# Following a minibinder against a bacterial HMA domain

The target is a bacterial HMA domain-containing protein.

Target sequence: MNDTLKFKTNIKCSSCVAKVTPFLDAEEGIKQWQVDTTTADKILTVETNGMTESEIKEAVEKLGFKIESV

Starting binder sequence: MLKLEEVIEELKNKPNGMALFEEDGLVFELVTERMVRDGKDVYIAVVFYYEGNRLVDNVSSDERDSHKEALKEIEKLAKKLIKKEKALQ

Modelled complex:
Amino acid sequence: MNDTLKFKTNIKCSSCVAKVTPFLDAEEGIKQWQVDTTTADKILTVETNGMTESEIKEAVEKLGFKIESV
Amino acid sequence: MLKLEEVIEELKNKPNGMALFEEDGLVFELVTERMVRDGKDVYIAVVFYYEGNRLVDNVSSDERDSHKEALKEIEKLAKKLIKKEKALQ
């Protein structure tokens, strides 16, 4: 069963999304992801296919962005 | 490679722009973006810090009512980031 996880991030703009895109698209344990930059919370939504919350946070942090569980 | 002040000047009329700059051998990227929030234009600026090809850290302005305000804010934040990263060398 795939889980949908949500995180608050500082991925604030389309240029920021562009920087994370090749890495998040390459994660086999992520089925689908989306960042909503139109609201203040900058919510990253991930439909996981095997990645844990902790693994997702680590991947995003390696790219220099902040992320916390919602 | 240009310095922070020079890229701020380069992007002063480019609300959707980008430029690399270097301070004391450290490489950064300034990005500006105009976005829509609740039917209004808002402006943000972000500075990214790189070690080689790896993005290591970033700072960003809040969403501001003008490009000029976003650039003013990011210049202050970028100076703090540069000082921090120089100290970690």

All structures and binding changes here are computational predictions, not measurements.

## 1. Arg37Ser

Binder Arg37, on strand 2, only grazes target Thr38, Thr39 and Ala40. Its replacement with serine is predicted to stabilize the complex greatly, and this mutant becomes the parent sequence, the baseline for further replacements until one improves on it.

Ser37 hydrogen-bonds to target Lys42. Binder Met35 gains packing against target Lys12 and Thr37, and the backbones of binder Asp38 and target Thr38 form a hydrogen bond. Removing a long, positive side chain beside a lysine probably lets the surfaces settle together.

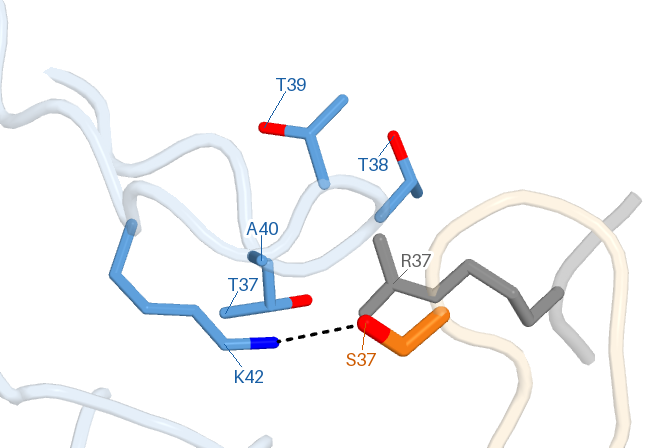
Arg37Ser, with the old side chain gray, the new one orange, and target Thr37 to Ala40 and Lys42 blue. These views use one predicted model apiece and draw its polar contacts as dashes; the text follows the consensus of the predictions, so the two can differ.

## 2. Val56Leu

On strand 4, binder Val56 lightly touches target Lys62, Leu63 and Gly64. The leucine mutant is predicted to bind more weakly, so valine stays. Leucine makes the same marginal contacts, which leaves the loss unexplained.

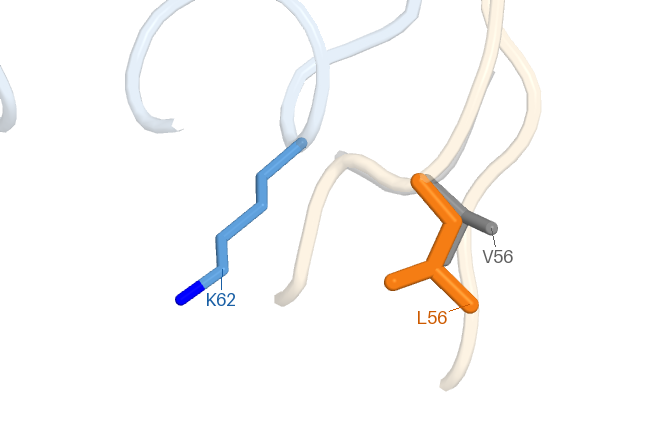
Val56Leu beside target Lys62.

## 3. Phe48Gln

Binder Phe48, on strand 3, rests against target Cys16 and Lys19. Glutamine here is predicted to destabilize the complex severely and is dropped.

Gln48 still reaches target Lys19 but no longer Cys16. Binder Glu33 also loses its hydrogen bonds to target Ser15, and binder Met35 its packing against target Thr37. A flexible polar amide seems a poor substitute for the ring's broad nonpolar surface.

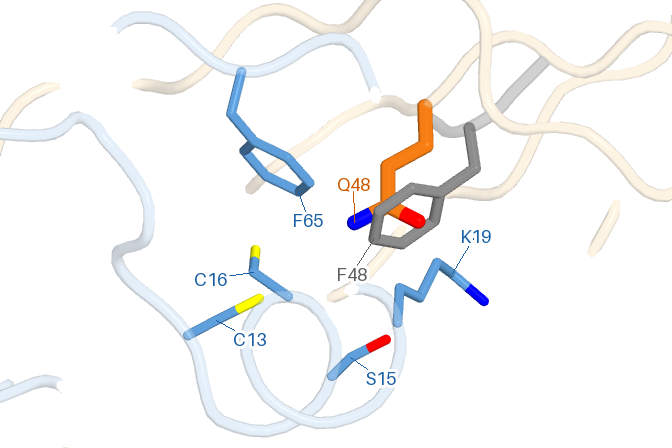
Phe48Gln with target Cys13, Ser15, Cys16, Lys19 and Phe65.

## 4. Ser37Asn

Binder Ser37, which hydrogen-bonds to target Lys42, becomes asparagine. This mutant is predicted to bind more weakly than the parent sequence and is set aside.

Asn37 merely brushes target Thr37, Thr38 and Lys42. Binder Met35 loses its packing against target Lys12, and binder Asp38 its backbone bond to target Thr38. Polarity alone appears insufficient: serine's short reach probably matters too.

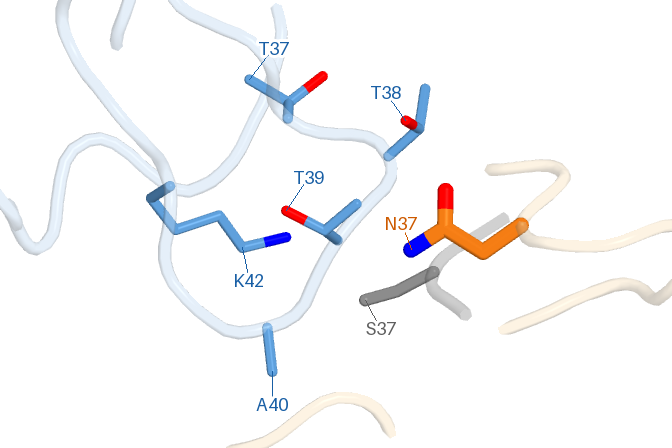
Ser37Asn near target Thr37 to Ala40 and Lys42.

## 5. Asp62Trp and Glu63Gln

In a binder loop, Asp62 skims target Lys12, while Glu63 forms a salt bridge with target Lys42. Together, their replacements are predicted to destabilize the complex greatly, and neither is kept.

The mutant cannot be placed reliably on the target, so its contacts are unknown. Lost negative charge near the lysines or tryptophan's bulk could be responsible, but this pair cannot separate the causes.

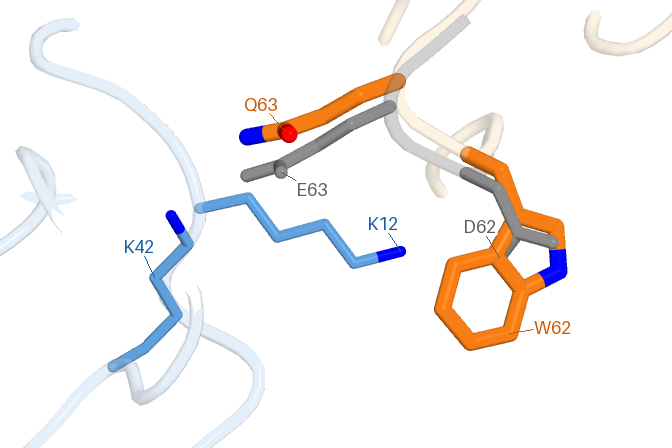
Asp62Trp and Glu63Gln with target Lys12 and Lys42.

## 6. Ser61Thr

Binder loop residue Ser61 hydrogen-bonds through its backbone to target Lys12. Threonine is predicted to leave binding about the same, and the parent sequence stands.

The backbone bond survives, as suits an interaction that does not use the side chain. Binder Ser60 gains packing against target Lys12, while binder Glu33 loses its bond to the target Ser15 side chain.

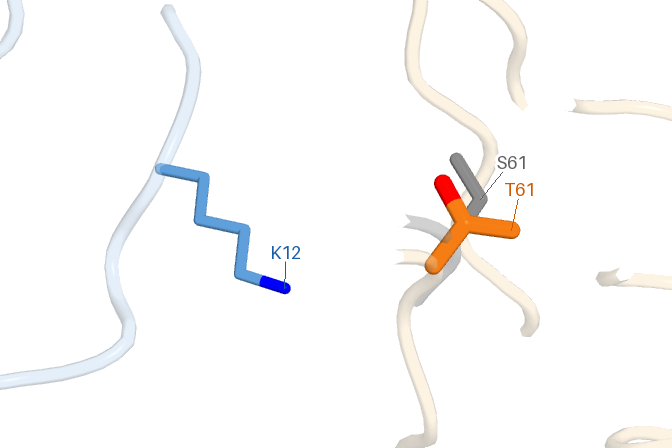
Ser61Thr next to target Lys12.

## 7. Lys76Glu

Binder Lys76, on helix 2, has no lasting contact with the target. Reversing its charge makes little difference to predicted stability, so lysine remains. Glu76 also finds no steady partner, which probably explains the indifference.

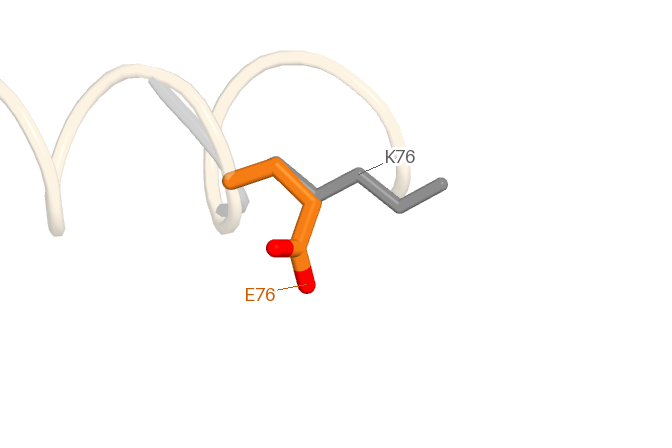
Lys76Glu, with no target residue close enough to draw.

## 8. Glu63Gln

Binder Glu63, the salt-bridge partner of target Lys42, now becomes glutamine on its own. The mutant is predicted to bind far more weakly and is discarded.

Gln63 makes only glancing contact with target Lys12, Thr37 and Lys42. Binder Ser37 switches its hydrogen bond from target Lys42 to the Thr38 backbone, and target Lys12 loses both packing from binder Met35 and its bond with binder Ser60. Glutamine is nearly glutamate's size, so the missing charge is the likely cause.

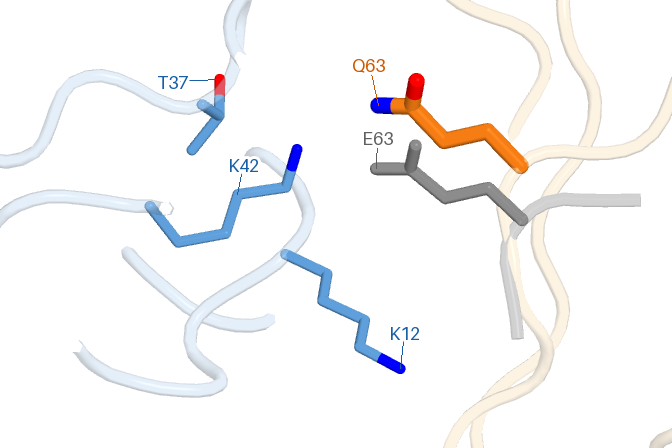
Glu63Gln among target Lys12, Thr37 and Lys42.

## 9. Asp62Ser

Binder Asp62, in faint contact with target Lys12, becomes serine. Predicted binding is essentially unchanged, and the replacement is not adopted. Ser62 grazes the same lysine. Negative charge in this loop therefore seems to matter mainly where it forms a salt bridge.

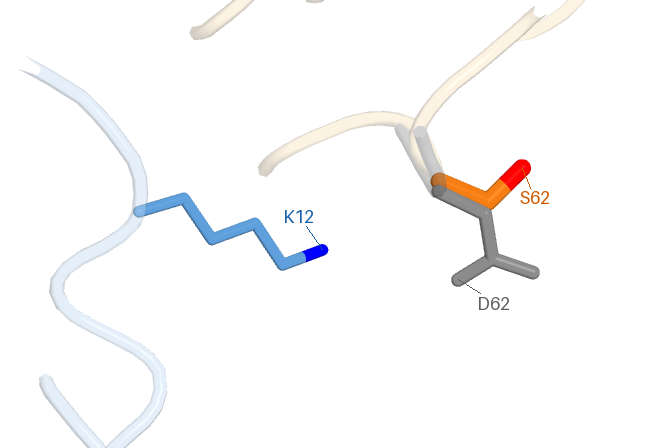
Asp62Ser beside target Lys12.

## 10. Glu33Asp and Ser60Ala

Binder Glu33, on strand 2, lies against target Cys13 and Ser14 and hydrogen-bonds to the backbones and side chains of Ser14 and Ser15. Binder Ser60, on strand 4, hydrogen-bonds to target Lys12. The double replacement is predicted to destabilize the complex strongly and is dropped.

Asp33 keeps contact with target Cys13 and bonds to Ser14, but misses Ser15. Ala60 only packs against target Lys12. Binder Ser37 loses its bond to target Lys42, and binder Val46 its packing against target Cys16. The shorter acid and the missing hydroxyl may both contribute.

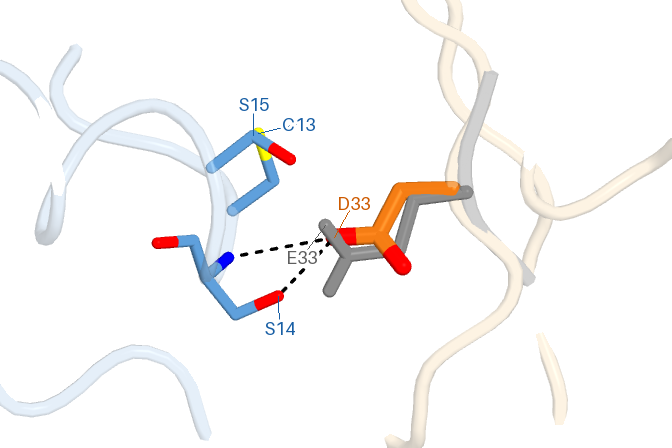
Glu33Asp with target Cys13, Ser14 and Ser15.

## 11. Asp38Ser and Ser61His

Both binder residues lie in loops and hydrogen-bond through their backbones, Asp38 to target Thr38 and Ser61 to target Lys12. Asp38 also leans on target Thr39. With both replaced, the binder is predicted to bind more weakly, so the parent sequence stays.

Ser38 keeps its backbone bond but loses the packing, and His61 hardly reaches target Lys12. Binder Glu33 releases target Ser15, and binder Met35 releases target Lys12. Either replacement might shift how the binder sits.

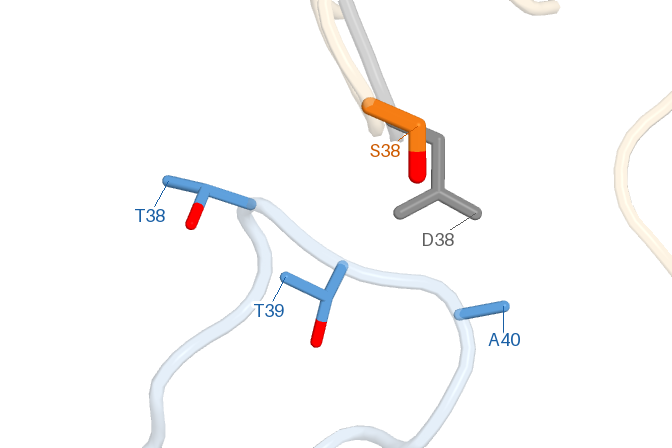
Asp38Ser near target Thr38, Thr39 and Ala40.

## 12. Arg54Met and Val56Lys

On strand 4, binder Arg54 has no steady target partner, and Val56 brushes target Lys62, Leu63 and Gly64. This pair of replacements is predicted to stabilize the complex, and both enter the parent sequence.

Met54 packs against target Phe23, while Lys56 stays as peripheral as valine was. Methionine's flexible, nonpolar side chain suits an aromatic ring and plausibly explains the gain, although neither replacement is tested alone.

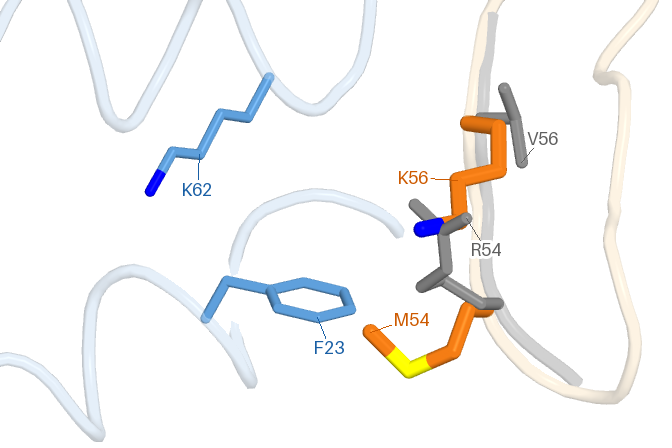
Arg54Met and Val56Lys with target Phe23 and Lys62.

## 13. Glu33Thr and Glu63Val

Binder Glu33 hydrogen-bonds to target Ser14 and Ser15, and binder Glu63 pairs with target Lys42. Carrying threonine and valine instead, the mutant is predicted to bind much more weakly and is discarded.

No dependable bound arrangement emerges. Losing both carboxylates probably removes important polar anchors, consistent with mutants 8 and 10.

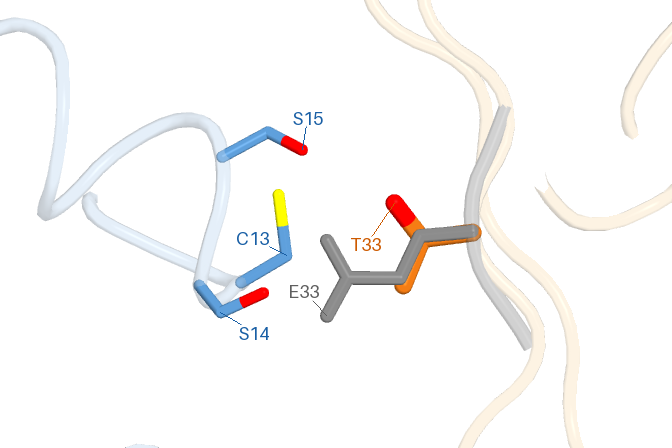
Glu33Thr, laid onto the parent sequence's pose, with target Cys13, Ser14 and Ser15.

## 14. Ser61Thr

Binder Ser61, whose backbone bonds to target Lys12, again becomes threonine, now alongside Met54 and Lys56. The complex is predicted to be about as stable as before, and serine is retained.

The backbone bond persists, probably explaining the tolerance. Binder Ser60 gains packing against target Lys12, while binder Asp38 loses a hydrogen bond to the target Ala40 backbone.

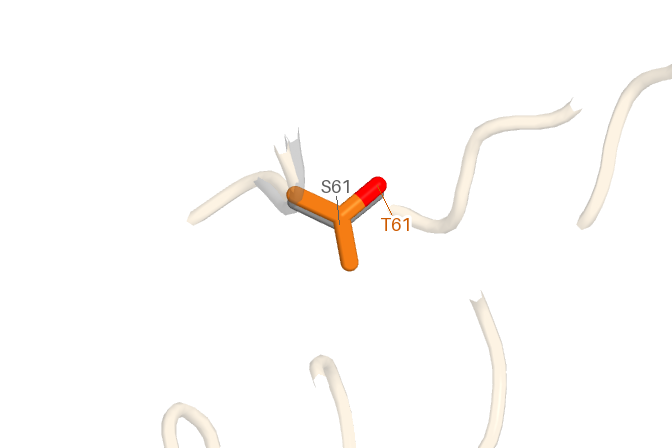
Ser61Thr, with no target residue near enough to be shown.

## 15. Leu26Met and Glu75Lys

Neither binder Leu26, on strand 2, nor Glu75, on helix 2, consistently touches the target. Replacing both is predicted to have little effect on binding, and the parent sequence is unchanged. Binder Ser60 gains packing against target Lys12, but the new side chains remain off the interface, the likely reason so little changes.

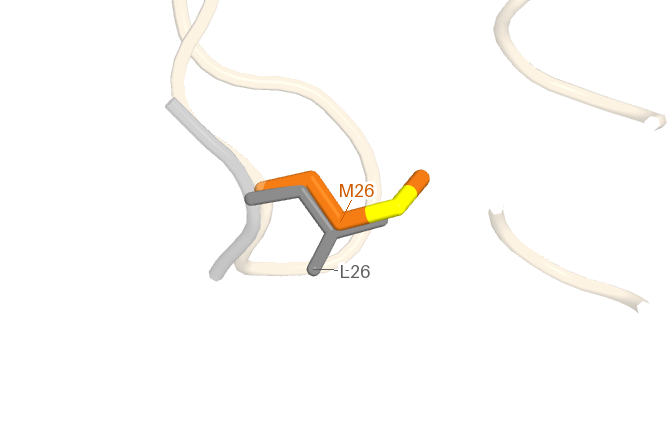
Leu26Met, with no target residue within drawing range.

## 16. Asn58Tyr

Binder Asn58, on strand 4, hydrogen-bonds to the backbone of target Leu63 and Gly64 and sits against Phe65. Tyrosine is predicted to destabilize the complex greatly, so asparagine stays.

Tyr58 bonds instead to the target Asn10 backbone and packs against Asn10, Cys16, Gly64 and Phe65. Binder Leu55 gains packing against target Phe65, and binder Ser60 trades its bond to target Lys12 for packing. Binder Glu33 loses the target Ser15 side chain, and binder Val46 loses target Cys16. The large ring probably disturbs a close polar fit that its new packing cannot replace.

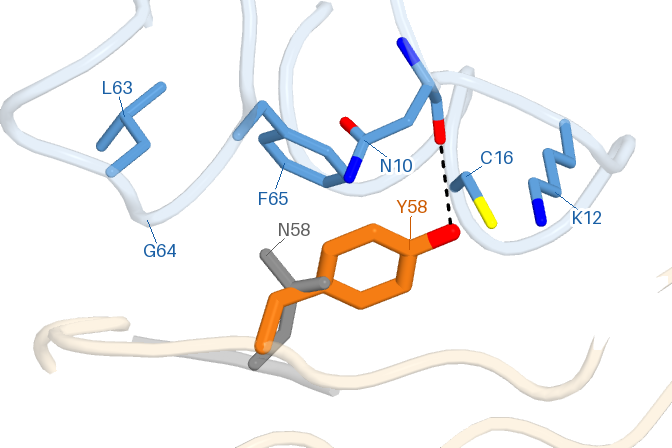
Asn58Tyr among target Asn10, Lys12, Cys16, Leu63, Gly64 and Phe65.

## 17. Glu33Ser and Val36Ala

On strand 2, binder Glu33 engages target Cys13, Ser14 and Ser15, while Val36 skims target Thr37 and Thr38. The double mutant is predicted to bind far more weakly and is not kept.

Ser33 retains only packing against target Cys13, Ala36 remains marginal, and binder Val46 loses target Cys16. The vanished hydrogen bonds at position 33 are the likelier cause, though Val36Ala may contribute.

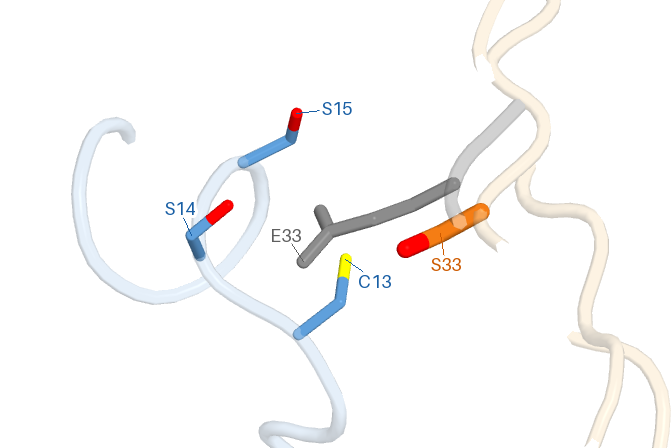
Glu33Ser facing target Cys13, Ser14 and Ser15.

## 18. Met35Phe and Ile44Val

Binder Met35, on strand 2, and Ile44, on strand 3, both pack against target Lys12 and Cys13, and Met35 also reaches target Thr37. With phenylalanine and valine, the mutant is predicted to bind more tightly and becomes the parent sequence.

Phe35 covers target Lys12 and Cys13, while Val44 makes no persistent target contact. The smaller valine may make room for the rigid ring, but the contacts alone do not explain the gain, and credit belongs to the pair.

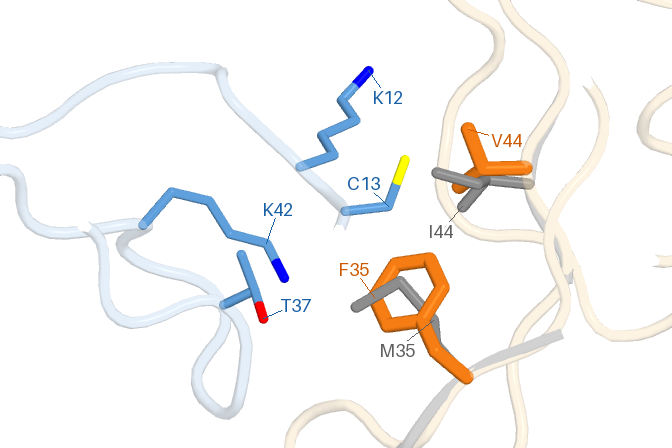
Met35Phe and Ile44Val with target Lys12, Cys13, Thr37 and Lys42.

## 19. Ser37Arg

Binder Ser37, still hydrogen-bonded to target Lys42, returns to arginine. The reversal is predicted to destabilize the complex greatly, and serine stays.

Arg37 presses against target Thr38 and Ala40, placing its positive charge near Lys42. Binder Val44 gains contact with target Cys13, but binder Phe35 loses target Lys12, and binder Asp38 loses its backbone bond to target Thr38 and its packing against Thr39. Crowding and charge repulsion are the likely causes, in keeping with mutants 1 and 4.

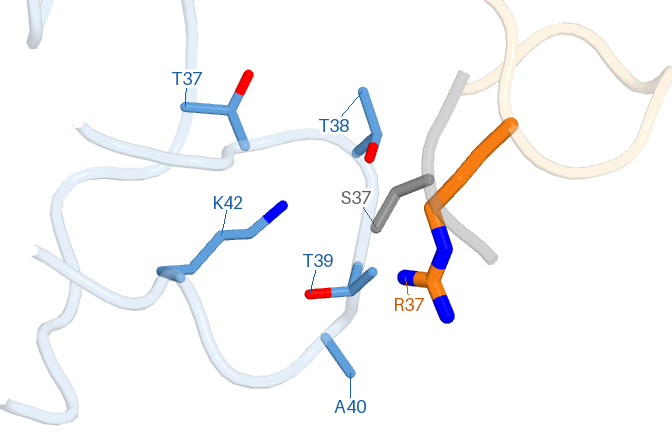
Ser37Arg near target Thr37 to Ala40 and Lys42.

## The final design

The best design is mutant 18, which carries Met35Phe, Arg37Ser, Ile44Val, Arg54Met and Val56Lys. It is predicted to bind far more tightly than the starting binder, and its interface is modelled with confidence.

Final binder sequence: MLKLEEVIEELKNKPNGMALFEEDGLVFELVTERFVSDGKDVYVAVVFYYEGNMLKDNVSSDERDSHKEALKEIEKLAKKLIKKEKALQ

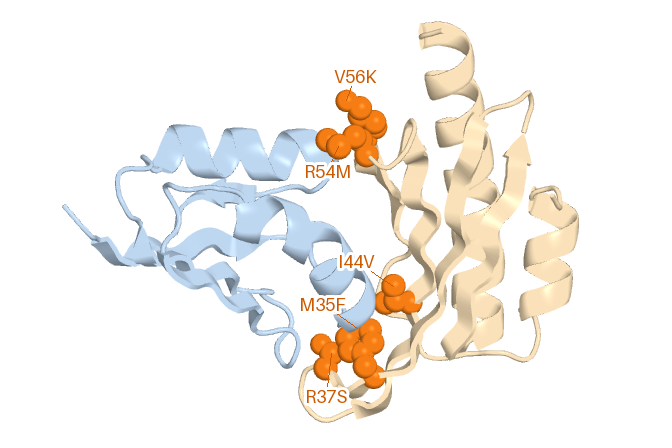
The final complex, with the target pale blue, the binder pale orange and side chains that differ from the start as orange spheres.

## What this target wants from a binder

Around target Lys42, the predictions favor a negative glutamate at binder position 63 and a small, hydrogen-bonding serine at 37. They also favor aromatic Phe48 against target Cys16 and Lys19, and compact Asn58 against the backbone of target Leu63 and Gly64. Single replacements support each preference. Binder Glu33 seems to need its full reach to bond with target Ser14 and Ser15, although it is only ever changed alongside another residue.

Paired replacements favor nonpolar cover: binder Phe35, accompanied by Val44, over target Lys12 and Cys13, and binder Met54, accompanied by Lys56, against target Phe23. Binder Ser60 and the backbones of Asp38 and Ser61 add hydrogen bonds. Binder Glu29 and Tyr50 make polar contacts with target Lys19, but their importance is untested.

The predictions argue against bulk or positive charge at binder position 37, neutralizing 63, shortening 33, a polar amide at 48, leucine at 56 and a large ring at 58.